Substitutions in a minibinder against a VOC family protein

The target is a VOC family protein from Pseudomonadota.

Target sequence: MSFVRGIEHIALTVPNIEEAEAFFIQAFDAEVLYRTLPKSADDQSGEQVGPINGMPHDNAQRAISMLRMGTGANLELIEVASPTGEPANISTLGPTHFSIVVDDIQAAGRAIRQAGGTMFDGPQECSGAESGPGNQLWFCHTPWKSLIEILQLPSEMTYREGATKTRYIPPASEQDANTPSSR

Starting binder sequence: MRYPVLEQLSDEELEAILDSEFFKKLPDAEEWKNDPESLNSILRIVARVYYAERGDEDWERFPPR

Modelled complex:
Amino acid sequence: MSFVRGIEHIALTVPNIEEAEAFFIQAFDAEVLYRTLPKSADDQSGEQVGPINGMPHDNAQRAISMLRMGTGANLELIEVASPTGEPANISTLGPTHFSIVVDDIQAAGRAIRQAGGTMFDGPQECSGAESGPGNQLWFCHTPWKSLIEILQLPSEMTYREGATKTRYIPPASEQDANTPSSR
Amino acid sequence: MRYPVLEQLSDEELEAILDSEFFKKLPDAEEWKNDPESLNSILRIVARVYYAERGDEDWERFPPR
């Protein structure tokens, strides 16, 4: 069996890549690492890329950015020529949202609102195996209605008997501060 | 209006917003300020942030999409 190291990124289709970059920069202090498809380049039609990634023939990818937030995995933003369908909600088949761990959930909520996002009811205490002092969740929408969950997880999960792995939580910024220059 | 967010700003307001630290840290700030279409798209967020950081009620002029 191949040695798997984990989820490397999530991709998010957005209606406008400049707006989406600005939102993630303001709300989550994201950094744009590079653009695999700058908006100045020619669109890549579904006829061309569909065999590779399933893009419909009558659509195109127009711009693509790779972002990093904190110490976590990467976020890929994709602007398409003709966005289709409704944004996924929690009951939609397939990926409905992704989660971002933050150190201060109230501060994150304020930053999201300033950037044009909207917050659902919350923050809510986590429950069951995820309960513990300070463990909270809070759903939000981006300005274009993508669903994101923010998490504050200072306390350990309760694992099933026999578990051999723990939930991956991106390291705190203190761990990065103790590392010799790496950026 | 062709660029409704951009067109609601006075020249003085726009100059101040584009001089802000938030706008300047955006990766294509120099290109965007010379492209009205891009500028109009990002001002929905950038102008909102500018006023919100200053405790100014004018941030409400820039609702989300």

All structures and binding outcomes described here are computed predictions, not measurements.

1. The first candidate puts methionine in place of the binder's Pro27, a loop residue resting against target Val32 and Arg35. Our model suggests that this severely hinders recognition of the target, so the starting design stays. No reliable bound arrangement emerges, leaving no new contacts to inspect. Proline's rigid ring may hold the loop in a shape that a long, flexible methionine cannot maintain.

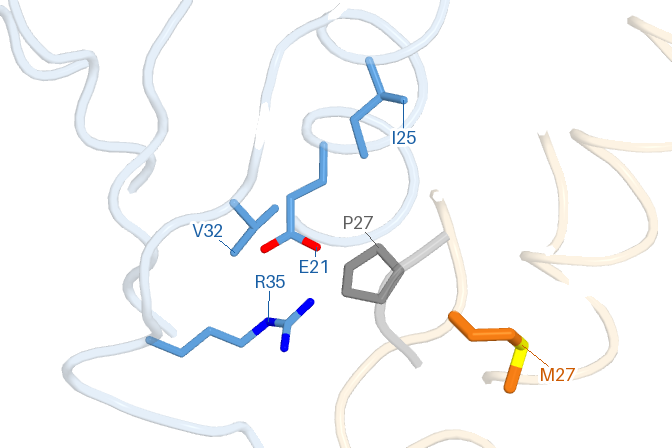
Methionine (new, orange) in place of binder Pro27 (old, gray), with target Glu21, Ile25, Val32 and Arg35 in blue. Each close-up shows one of several predicted models, with close polar atoms joined by dashes; the discussion ignores those that don't recur across predictions.

2. This candidate combines glutamine in place of binder Val49 with methionine in place of Arg65. The helical valine touches target Gln26, while the terminal arginine lies against target Pro15 and Trp144 and forms a salt bridge with Glu19. In this variant, the predicted bond with the target is far weaker than in the best design so far, and both substitutions are dropped. The binder cannot be placed with confidence. Losing the charge pair, making position 49 polar, or both could be responsible.

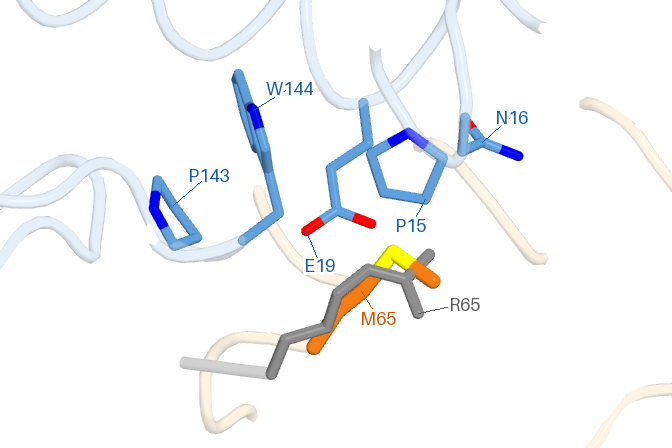
Methionine in place of binder Arg65, with target Pro15, Asn16, Glu19, Pro143 and Trp144.

3. Next is histidine in place of Ser41, which sits on the binder's main contact helix and only grazes target Asn16 and Glu19. When it comes to this substitution, predicted binding stays about where it was, and serine remains. Histidine does settle against Asn16, but the extra contact apparently adds little.

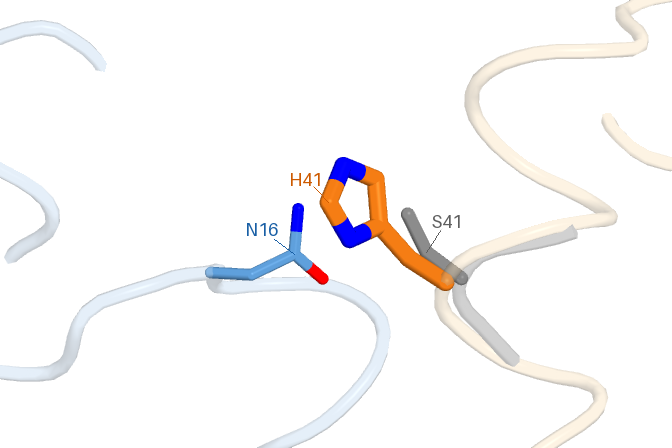
Histidine in place of binder Ser41, with target Asn16.

4. On the same helix, glutamate goes in place of Arg44, which just brushes target Glu19. If this charge reversal is introduced, the computed verdict is essentially no change, so arginine stays. Glutamate makes no lasting target contact. Binder Arg65 gains a backbone hydrogen bond to target Lys145, while some packing on target Glu19 and a hydrogen bond to target Arg113 disappear. Position 44 probably lies too far out for its charge to matter much.

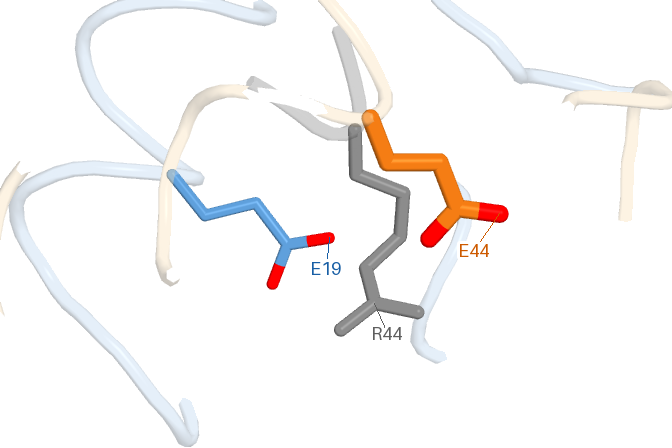
Glutamate in place of binder Arg44, with target Glu19.

5. Here the binder carries glutamine in place of Phe22, a helix residue whose ring lies against target Ile25 and Gln26. Our model suggests that this greatly enhances recognition, and the candidate becomes the best design so far. The backbone of Gln22 hydrogen-bonds to target Gln26, binder Ile45 also reaches Gln26, and binder Val49 meets target Ala115. Removing the bulky ring plausibly lets the main contact helix seat more closely.

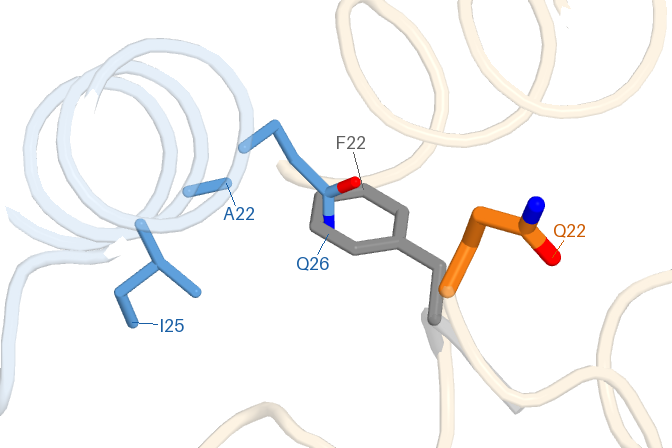
Glutamine in place of binder Phe22, with target Ala22, Ile25 and Gln26.

6. The next substitution is tyrosine in place of the binder's helical Trp32, which at this stage only skims target Glu18, Glu21 and Arg35. In the tyrosine variant, the modelled bond with the target is stronger than in the best design so far, so it is carried forward. Tyrosine skims the same residues, and the contacts do not explain the gain. A smaller ring may simply fit more easily beside this charged patch.

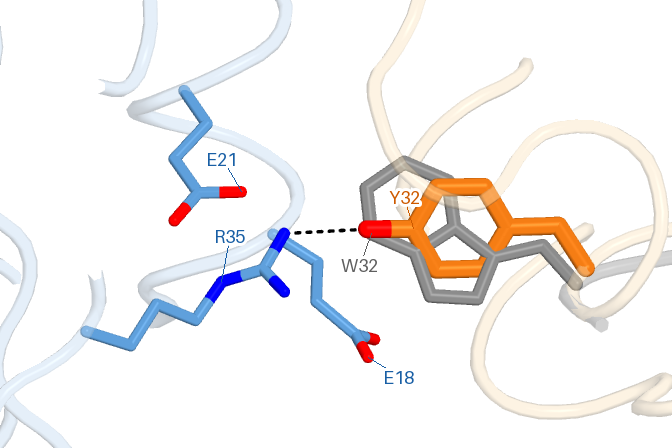
Tyrosine in place of binder Trp32, with target Glu18, Glu21 and Arg35.

7. Phenylalanine goes in place of binder Val49, which now sits against target Gln26 and Ala115. With this substitution, predicted binding gets worse, and valine is retained. The ring keeps both contacts and adds target Ala111 and Gln114, with a hydrogen bond between its backbone and that of Gln114, but binder Pro27 loses target Ile25. The added bulk may shift the binder's seating at a cost that the extra contacts do not repay.

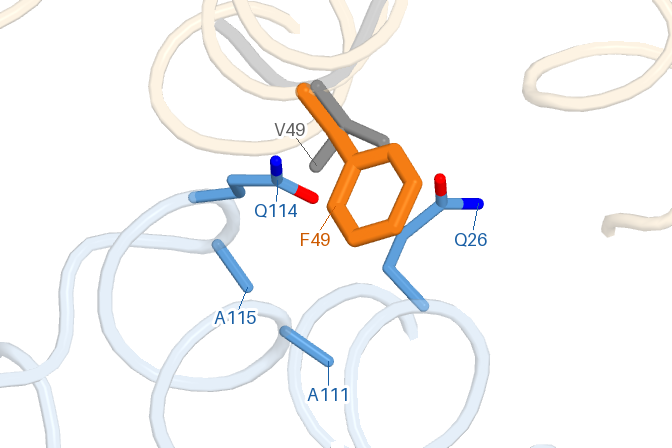
Phenylalanine in place of binder Val49, with target Gln26, Ala111, Gln114 and Ala115.

8. This candidate has glutamate in place of Asp28 and tyrosine in place of Arg65, both in binder loops. Asp28 forms a salt bridge with target Arg35, while Arg65 forms one with target Glu19 and touches Pro15, Pro143 and Trp144. If both are introduced, the predicted verdict for binding is impairment, and neither is kept. Glu28 preserves its bridge. Tyr65 trades its bridge for a hydrogen bond and loses Pro15, and binder Ile45 loses target Phe23. The missing charge pair is a reasonable suspect, although neither substitution is tested alone.

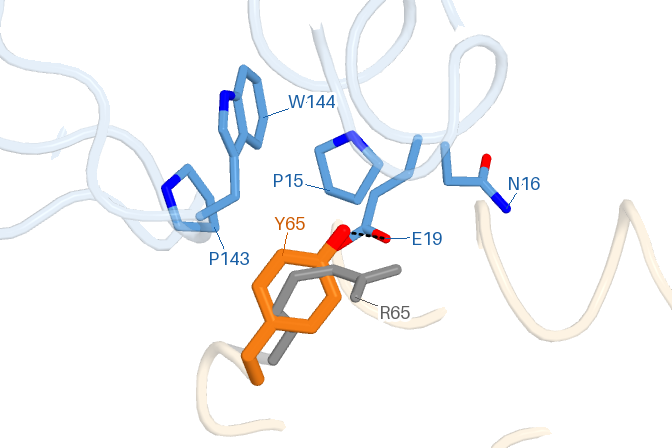
Tyrosine in place of binder Arg65, with target Pro15, Asn16, Glu19, Pro143 and Trp144.

9. Now phenylalanine returns in place of binder Gln22, whose backbone hydrogen-bonds to target Gln26. Our model suggests that this strongly hinders recognition, so glutamine stays. The ring covers target Ala22, Ile25 and Gln26, but the hydrogen bond disappears, along with the contacts of binder Ile45 with target Gln26 and binder Val49 with target Ala115. This mirrors candidate 5 and supports the idea that the ring props the interface apart.

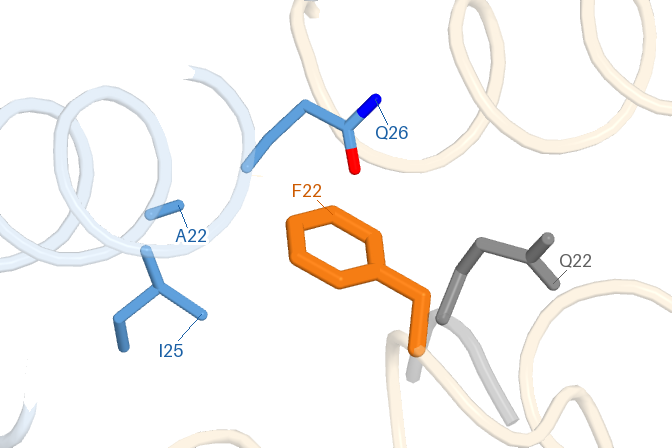
Phenylalanine in place of binder Gln22, with target Ala22, Ile25 and Gln26.

10. Isoleucine goes in place of Arg48 on the binder's main contact helix. The arginine hydrogen-bonds to the backbone of target Arg113 and Gln114 and lies against Gln114 and Gly116. In this variant, the bond with the target is predicted to be weaker than in the best design so far, and it is set aside. Isoleucine only grazes target Gln114, Ala115 and Gly116, and nearby packing rearranges. The likely cost is that it cannot donate side-chain hydrogen bonds to the carbonyls at the end of this target helix.

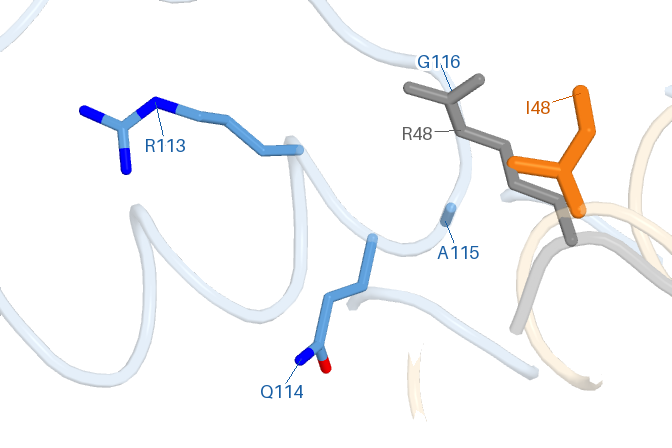
Isoleucine in place of binder Arg48, with target Arg113, Gln114, Ala115 and Gly116.

11. This candidate puts valine in place of both Ile42 and Ile45 on the same binder helix. Ile42 touches target Glu18, and Ile45 sits among target Glu19, Ala22, Phe23, Gln26 and Ala115. When it comes to this pair, predicted binding gets better, and both are carried forward. Val42 adds target Ala22, while Val45 keeps every partner except Glu19. Binder Leu26 and Pro27 lose target Ile25, and binder Pro64 loses target Pro143. Slightly smaller hydrophobic side chains may fit this surface better, but neither valine can be credited alone.

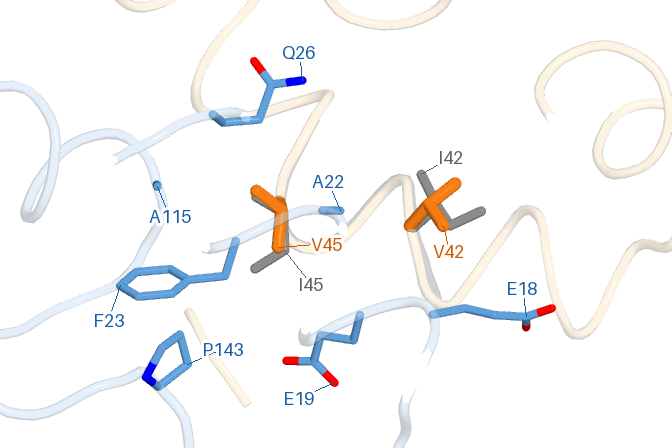
Valine in place of binder Ile42 and Ile45, with target Glu18, Glu19, Ala22, Phe23, Gln26, Ala115 and Pro143.

12. Threonine goes in place of binder Gln22, which still meets target Gln26 through a backbone hydrogen bond. If threonine is introduced, the expected verdict for binding is no real change, and glutamine remains. The hydrogen bond survives, and binder Leu26 and Pro27 regain target Ile25. Since the bond comes from the backbone, it probably does not require glutamine's particular side chain.

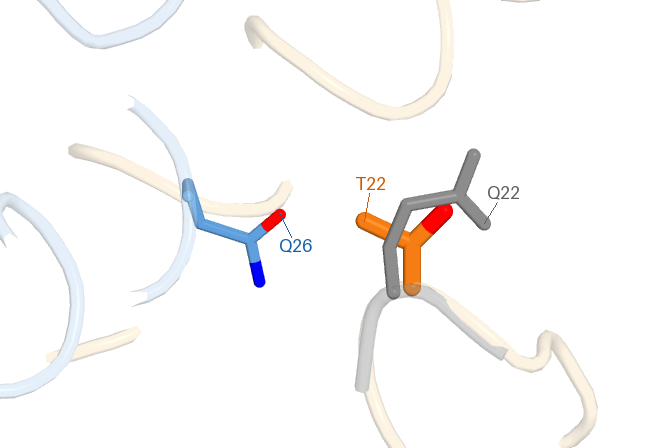
Threonine in place of binder Gln22, with target Gln26.

13. Glutamate in place of binder Gln22 brings a negative charge beside that same hydrogen bond to target Gln26. Our model suggests that this has little effect on recognition, so the best design so far is unchanged. The bond again persists, and binder Leu26 picks up target Ile25. The position seems to accept polar side chains of differing length and charge.

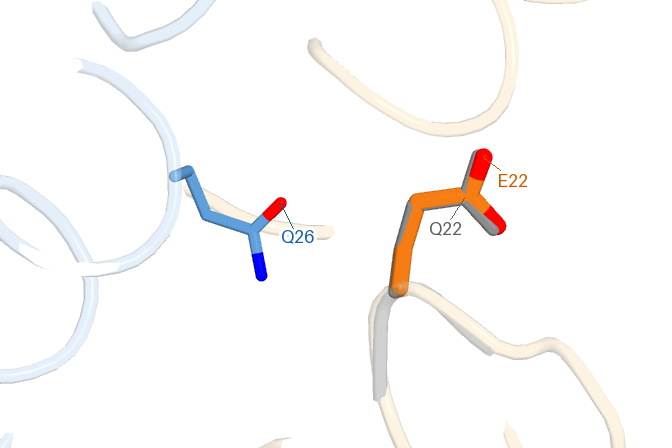
Glutamate in place of binder Gln22, with target Gln26.

14. Next is tyrosine in place of Trp59, which leans on target Gln114 from a helix near the binder's C terminus. In this variant, the computed bond with the target is about as strong as in the best design so far, and tryptophan stays. Tyrosine only brushes target Arg113 and Gln114, while binder Pro64 regains target Pro143. Either the tryptophan contact is worth little or the regained one offsets its loss.

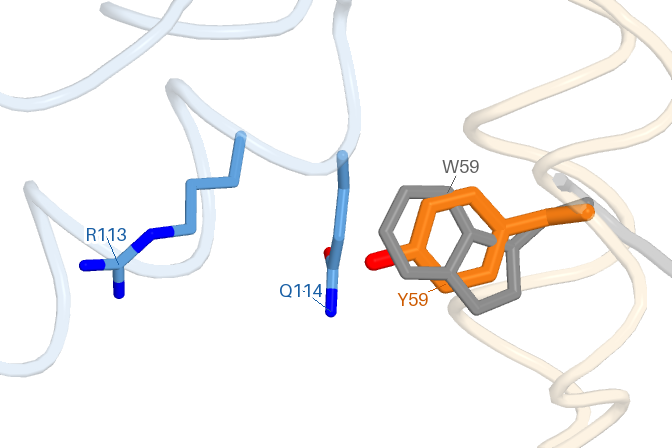
Tyrosine in place of binder Trp59, with target Arg113 and Gln114.

15. Phenylalanine in place of binder Tyr32 removes the hydroxyl from a ring that now rests on target Glu18. Here, predicted binding stays roughly where it was, and tyrosine is retained. Phenylalanine keeps the Glu18 contact, binder Leu26 gains target Ile25, and binder Asp28 approaches the like-charged target Glu21. The hydroxyl appears dispensable, which fits ring size as the explanation for candidate 6.

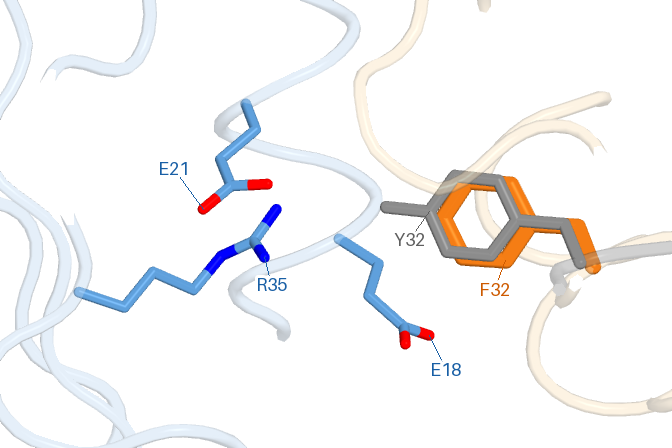
Phenylalanine in place of binder Tyr32, with target Glu18, Glu21 and Arg35.

16. Lysine goes in place of Ser38, which hydrogen-bonds to target Glu18 from early in the binder's main contact helix. If lysine is introduced, the modelled verdict is no appreciable change, so serine stays. Lysine lies against Glu18 without forming a salt bridge, and binder Pro27 regains target Ile25. The new packing may make up for the lost hydrogen bond.

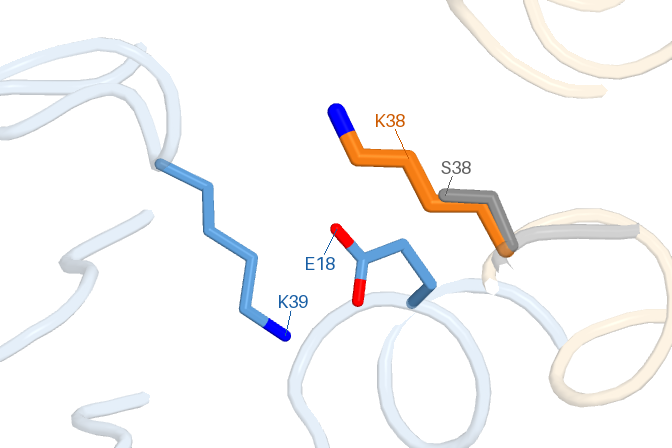
Lysine in place of binder Ser38, with target Glu18 and Lys39.

17. Isoleucine in place of binder Ser38 puts a hydrophobic side chain where serine hydrogen-bonds to target Glu18. Our model suggests that recognition is largely unaffected, and serine again stays. Isoleucine rests on Glu18, binder Tyr32 gains a hydrogen bond to target Arg35, and binder Ser41 loses one to target Asn16. Together with the lysine result, this implies that serine's bond to Glu18 is replaceable.

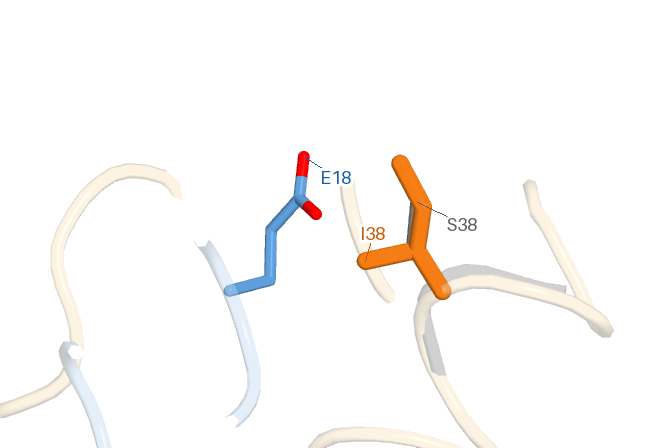
Isoleucine in place of binder Ser38, with target Glu18.

18. Threonine goes in place of binder Arg48, which hydrogen-bonds to the backbone of target Arg113 and Gln114 and touches Gly116. In this variant, the predicted bond with the target is weaker than in the best design so far, so arginine is kept. Threonine scarcely reaches Gln114 and Gly116, and binder Pro64 and Arg65 lose some packing, although binder Val49 gains a backbone hydrogen bond with target Gln114. Threonine is polar but, like isoleucine, probably too short to do arginine's job.

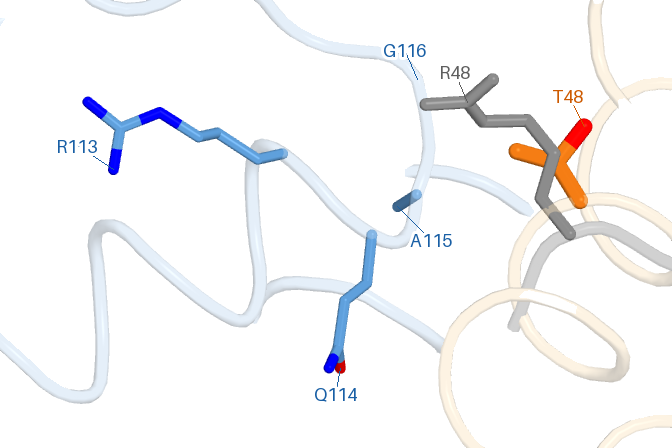
Threonine in place of binder Arg48, with target Arg113, Gln114, Ala115 and Gly116.

The best design overall is candidate 11, which differs from the start by Gln22, Tyr32, Val42 and Val45. It is predicted to bind far better than the starting design, and its interface is modelled with confidence.

Final binder sequence: MRYPVLEQLSDEELEAILDSEQFKKLPDAEEYKNDPESLNSVLRVVARVYYAERGDEDWERFPPR

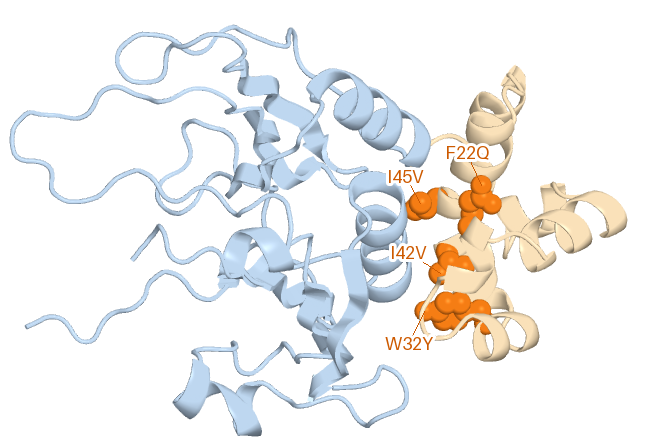
The whole final complex, with the target in pale blue, the binder in pale orange and the side chains that differ from the start as orange spheres.

For this target, the predictions favor a binder helix with compact hydrophobic side chains, here valines at 42, 45 and 49, facing target Glu18, Ala22, Phe23, Gln26 and Ala115. They favor arginine at binder position 48 to reach the backbone of target Arg113 and Gln114, and proline at 27 beside target Val32. Binder position 22 does about equally well with glutamine, threonine or glutamate, and position 32 with tyrosine or phenylalanine. The salt bridges from binder Asp28 to target Arg35 and binder Arg65 to target Glu19 look worth keeping, though no candidate isolates either.

Binder positions 38, 41, 44 and 59 tolerate the substitutions tried. The predictions argue against phenylalanine at 22 or 49, tryptophan at 32, methionine at 27 and short side chains at 48. Across this surface they seem to reward a close fit more than added bulk.